# Mutating a nanobody against ribosomal protein uL23

The target was the bacterial large ribosomal subunit protein uL23.

Target sequence: MSQQHELYRILRRPIVTEKSLRGTEKNNQYTFEVSVDASKQEIRAAVEKLFGVEVISVQTRNRLGKVRRLGRFEGRRSASKQAVVRLKEGQSLAILEQ

Starting nanobody, numbered sequentially along the chain: DVQLVESGGGLVQPGGSLRLSCAASGFAVRRNQMGWFRQAPGKEREFIGAIIHALGLVFYAISEKGRFTISRDNSKNTLYLQMNSLRPEDTAVYYCAKLRGGGVQNPENVEYWGQGTLVTVSS

All structures and binding effects described here were computed, and none was measured in an experiment.

## CDR2, CDR3 and the target's nonpolar surface

The first mutant was L55Y+G103F. In the binder, L55 of CDR2 had rested against target Y8 and L11, while G103 of CDR3 had grazed target K49 and L50. This pair was predicted to bind far less tightly than the starting design, which remained the incumbent. No reliable pose emerged; either added ring may have crowded the interface.

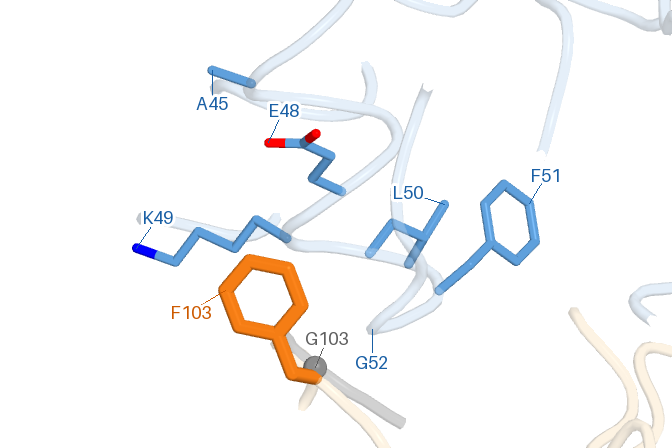
G103F laid onto the starting pose near target K49 and L50, with the old residue gray, the new one orange and target residues blue. The close-ups each come from a single predicted structure, whose polar contacts are dashed; only those that persist from model to model count as bonds in the text.

V104D replaced a valine that had touched target F51 and shared a backbone hydrogen bond with target L50. The modelled interaction was greatly weakened. The mutant could not be placed with confidence, perhaps because burying a carboxylate beside a phenyl ring is costly.

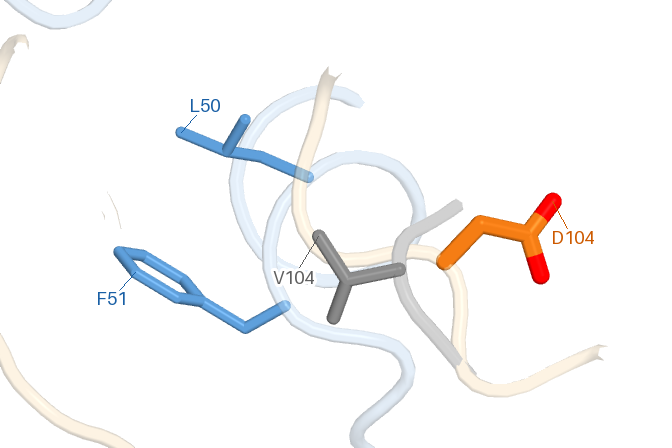
V104D beside target L50 and F51.

L55I+G56R changed the leucine against target Y8 and L11 and a glycine whose backbone had hydrogen-bonded to target L96. Versus the incumbent, it was predicted to bind about equally well, and was not kept. I55 added target R12 and F51 to the old contacts, and R56 preserved the bond, which needs no particular side chain.

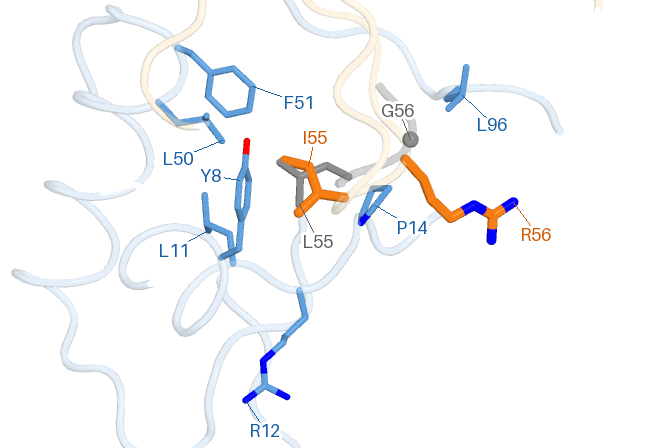
L55I+G56R with target Y8, L11, R12, F51 and L96.

F59Q+G103K altered a CDR2 ring lying against target F51, V53, Q91 and L93, along with the glycine near target K49. This binder underperformed the incumbent in the prediction. Its pose was uncertain, but lost nonpolar packing or repulsion between lysines could have been responsible.

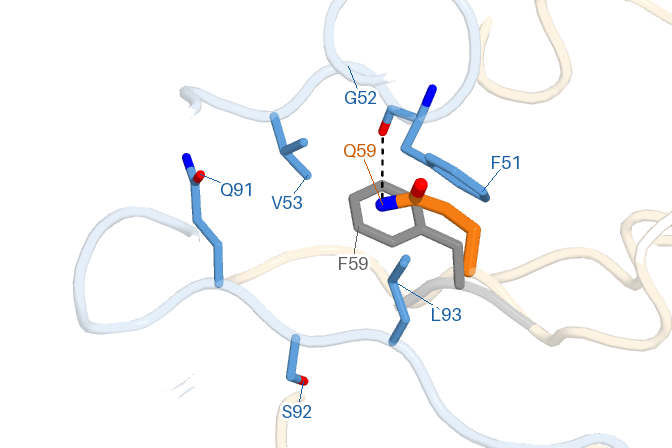
F59Q among target F51, V53, Q91 and L93.

## Around target Y8 and L96

Q33N+A54R changed two neighbours of target Y8: Q33 of CDR1 had hydrogen-bonded to it, and A54 of CDR2 had packed against it. In this binder, the pair boosted predicted binding and became the incumbent. Both new residues kept those roles, so the contacts did not explain the gain or show which mutation supplied it.

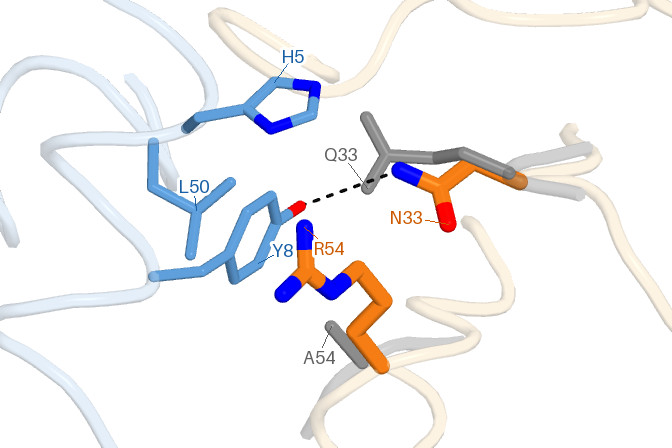
Q33N+A54R with target H5, Y8 and L50.

G56R then came alone, at the glycine bonded to the backbone of target L96. It seemed not to matter for predicted binding and was set aside. The backbone bond persisted, and the arginine side chain apparently found nothing to add.

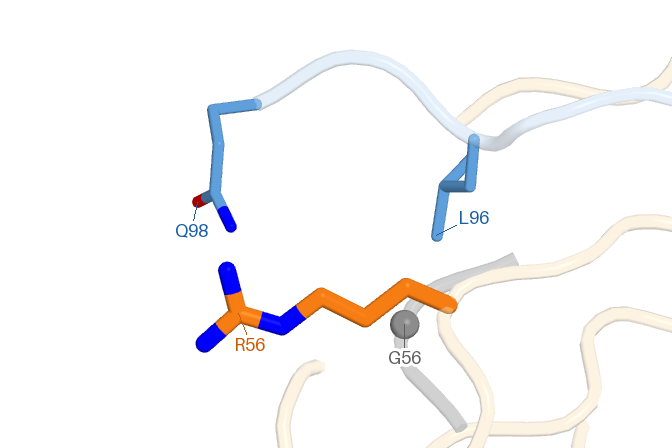
G56R near target L96 and Q98.

## Around target K49 to G52

In I52W+Q105N, the CDR2 isoleucine had touched target Y8 and F51, and the CDR3 glutamine had hydrogen-bonded to the backbone of target F51 and G52. Taken together, the mutations were expected to leave binding far weaker than the incumbent's. No dependable pose resulted. Tryptophan may have been too bulky, or asparagine too short.

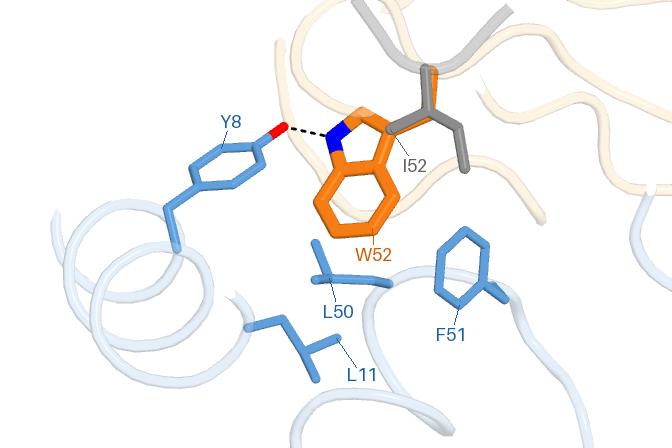
I52W among target Y8, L11, L50 and F51.

G102V+G103E gave side chains to two CDR3 glycines. G102 had brushed target Q4, L7, K49 and L50, and G103 had shared a backbone bond with target K49. The modelled interaction was strengthened, making this the incumbent. V102 packed against target Q4 and K49, while E103 formed a salt bridge with that lysine and added a backbone bond to target L50. Binder R100 also gained a backbone hydrogen bond to target Q4. Packing, charge pairing and a stiffer loop could all have contributed.

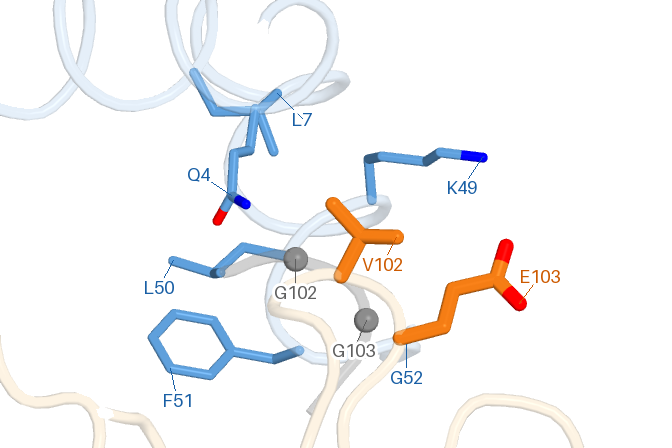
G102V+G103E with target Q4, L7, K49 and L50.

I51V+Q105L shortened a CDR2 residue touching target L96 and removed the amide bonded to target F51 and G52. Versus the incumbent, it bound far worse in the model. With no trustworthy pose, thinner packing and lost hydrogen bonds both remained plausible causes.

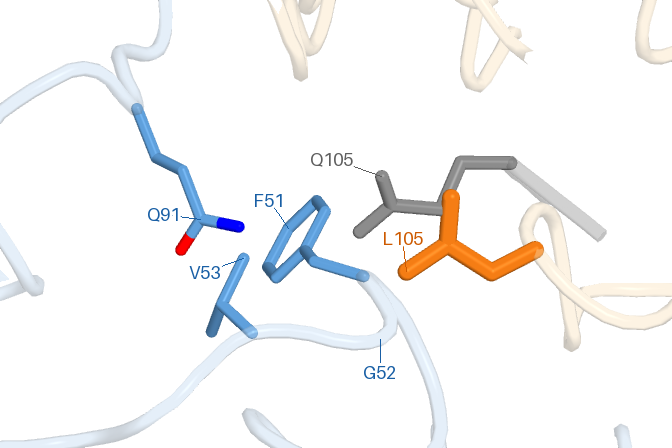
Q105L near target F51, G52, V53 and Q91.

E103I removed the charge paired with target K49. This binder fell short of the incumbent in predicted binding. I103 kept the backbone bond to that lysine, but the salt bridge disappeared, as did CDR3's backbone bonds to target L50 and Q4. Glutamate had probably helped to seat the loop.

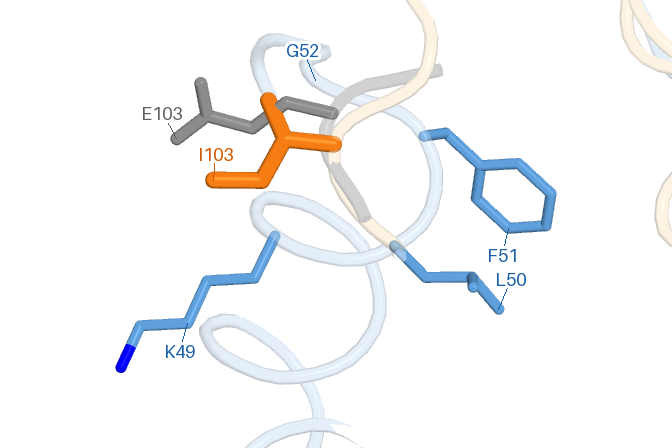
E103I beside target K49, L50, F51 and G52.

Q105H exchanged the glutamine bonded to the backbone of target F51 and G52. It left predicted binding essentially unaltered and was not adopted. H105 leaned on target G52 without those hydrogen bonds, suggesting that they were replaceable.

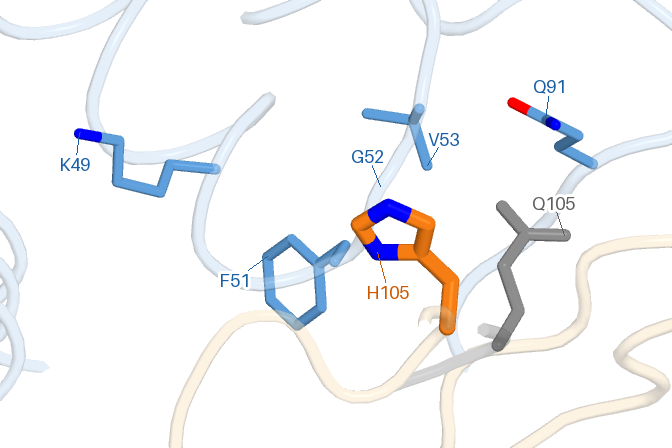
Q105H near target F51, G52 and V53.

## The CDR2 face and neighbouring CDR3 residues

L55K put a charge where leucine had met target Y8 and L11. It seemed to hurt predicted binding badly. No credible pose was found, and lysine probably paid heavily to shed water in this nonpolar patch.

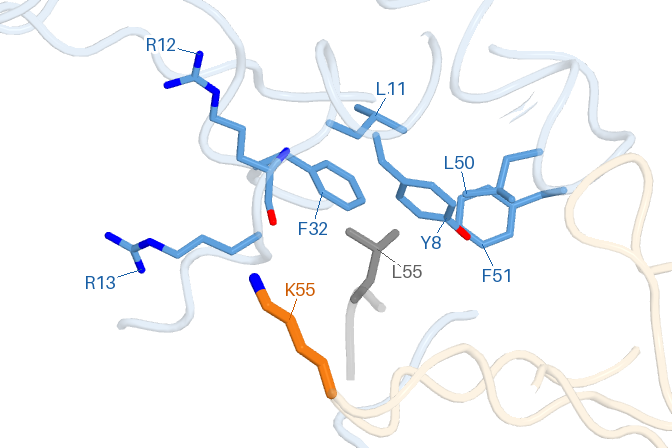
L55K laid onto the incumbent's pose near target Y8, L11, R12 and F51.

L55A+R100A trimmed that same leucine and the CDR3 arginine with a backbone hydrogen bond to target Q4. The mutant was predicted to bind far less tightly than the incumbent. Its placement was unresolved. A cavity at binder position 55 was a plausible cause, though R100A could also have mattered.

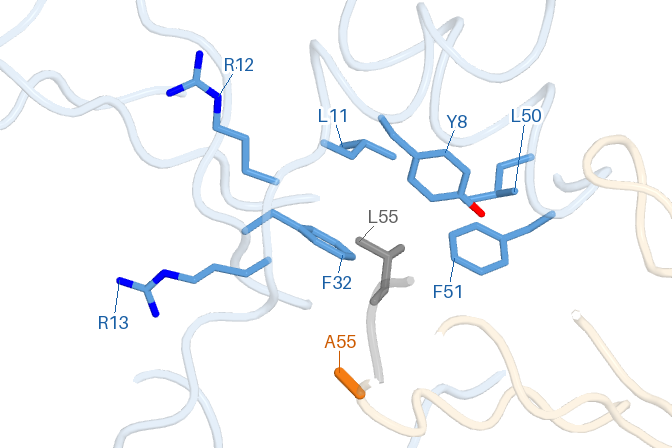
L55A laid onto the incumbent's pose near target Y8, L11 and F51.

F59T put a small polar residue in place of the ring against target F51, V53, Q91 and L93. The computed interaction was greatly strengthened, and this mutant became the incumbent. T59 touched target F51 and hydrogen-bonded to its backbone, while binder L55 and L57 also settled against that residue. Some contacts were lost, including binder L55's with target L11. Threonine's size and hydroxyl may have let CDR2 fit more closely around target F51.

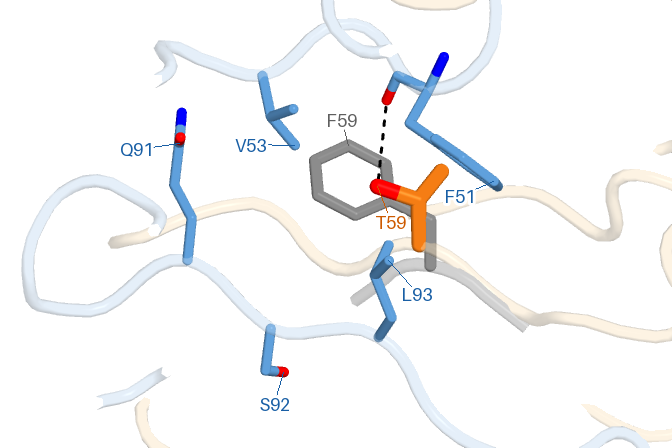
F59T with target F51, V53, Q91, S92 and L93.

I51L+T59M changed the isoleucine against target L96 and the threonine bonded to target F51. Versus the incumbent, predicted binding was far worse. L51 still touched target L96, and M59 reached target F51, Q91 and L93, but the threonine's hydrogen bond and binder L55's contact with target F51 vanished. Those losses may have outweighed new bonds elsewhere, although I51L could have shared the blame.

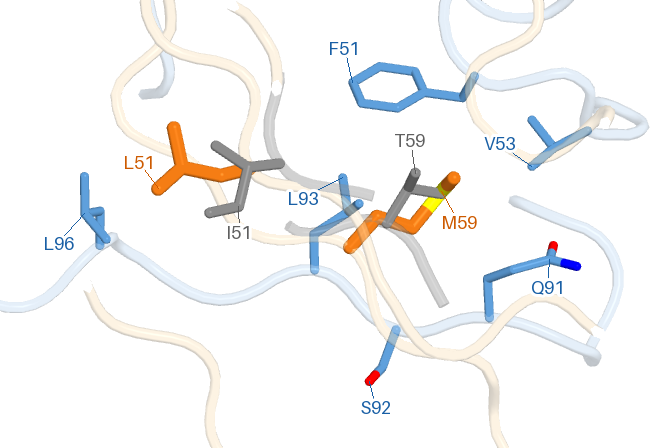
I51L+T59M with target F51, Q91, L93 and L96.

L55I+G56L altered the leucine now against target Y8 and F51 and the glycine bonded to target L96. This binder roughly matched the incumbent in the prediction and did not replace it. I55 touched target L11, R13, P14 and F51, while L56 kept the backbone bond and packed against target L96. The changes apparently traded one adequate fit for another.

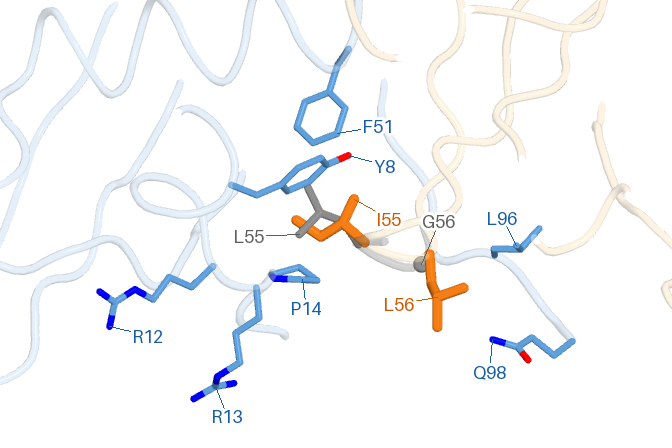
L55I+G56L with target Y8, R13, P14, F51 and L96.

T59F+G101E restored phenylalanine at the threonine bonded to target F51 and replaced a CDR3 glycine that had skimmed target Q4 and L50. The pair sharply reduced predicted binding. F59 regained its old contacts without the hydrogen bond, and E101 touched target Q4 while binder V102 lost that contact. Given the result of F59T alone, the reversal probably accounted for much of the drop.

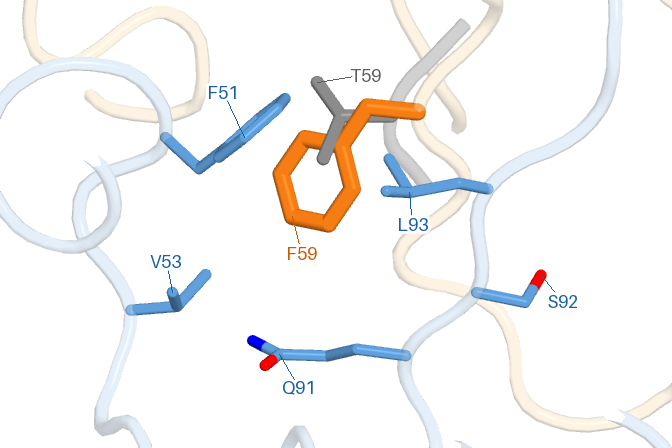
T59F among target F51, V53, Q91 and L93.

R54F+V102Q changed the arginine against target Y8 and the valine against target Q4. It seemed to hurt predicted binding, so the incumbent stayed. F54 still met target Y8, and Q102 touched target Q3 and Q4, so the contacts offered no clear explanation.

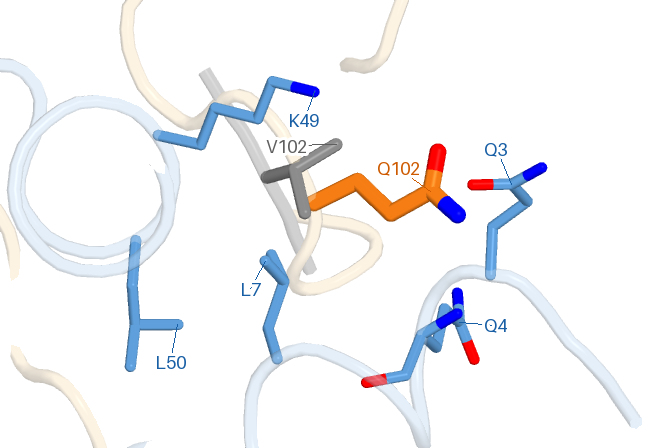
V102Q near target Q3, Q4, L7 and K49.

## The interface as a whole

The best design was the incumbent established by F59T. It carried Q33N+A54R+F59T+G102V+G103E and was predicted to bind far better than the starting nanobody.

Final sequence: DVQLVESGGGLVQPGGSLRLSCAASGFAVRRNNMGWFRQAPGKEREFIGAIIHRLGLVTYAISEKGRFTISRDNSKNTLYLQMNSLRPEDTAVYYCAKLRGVEVQNPENVEYWGQGTLVTVSS

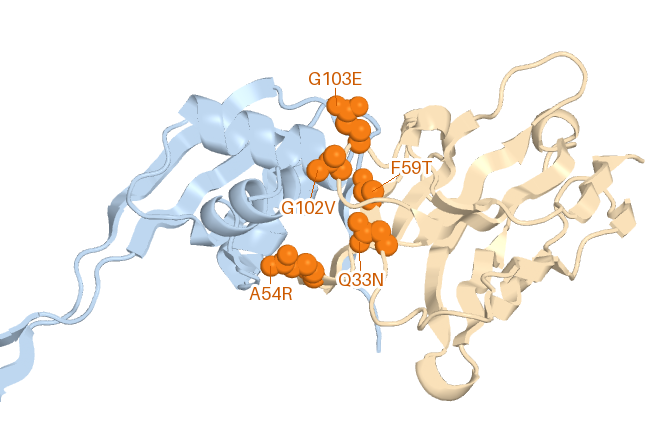
The final complex, with the target pale blue, the binder pale orange and side chains that differ from the start as orange spheres.

The predictions favored an interface carried largely by CDR2 and the adjoining framework. Binder G56, V58 and Y60 made backbone bonds with target L96, A94 and S92, respectively, while nonpolar I52, L55 and L57 gathered around target F51. The clearest preference was at binder position 59, where a small, hydrogen-bonding threonine did far better than phenylalanine. Position 55 suited leucine or isoleucine, and position 56 tolerated larger side chains.

Elsewhere in the binder, the predictions favored N33 with R54 near target Y8, and V102 with E103 near target Q4 and K49. Glutamate outperformed isoleucine at 103, although its salt bridge was absent from the final pose. Either glutamine or histidine served at 105.

The predictions argued against lysine at binder position 55 and aspartate at 104, both charges facing nonpolar surface. Tyrosine or alanine at 55, tryptophan at 52, replacements for I51, and asparagine or leucine at 105 also warranted caution, though each was tested only alongside another mutation.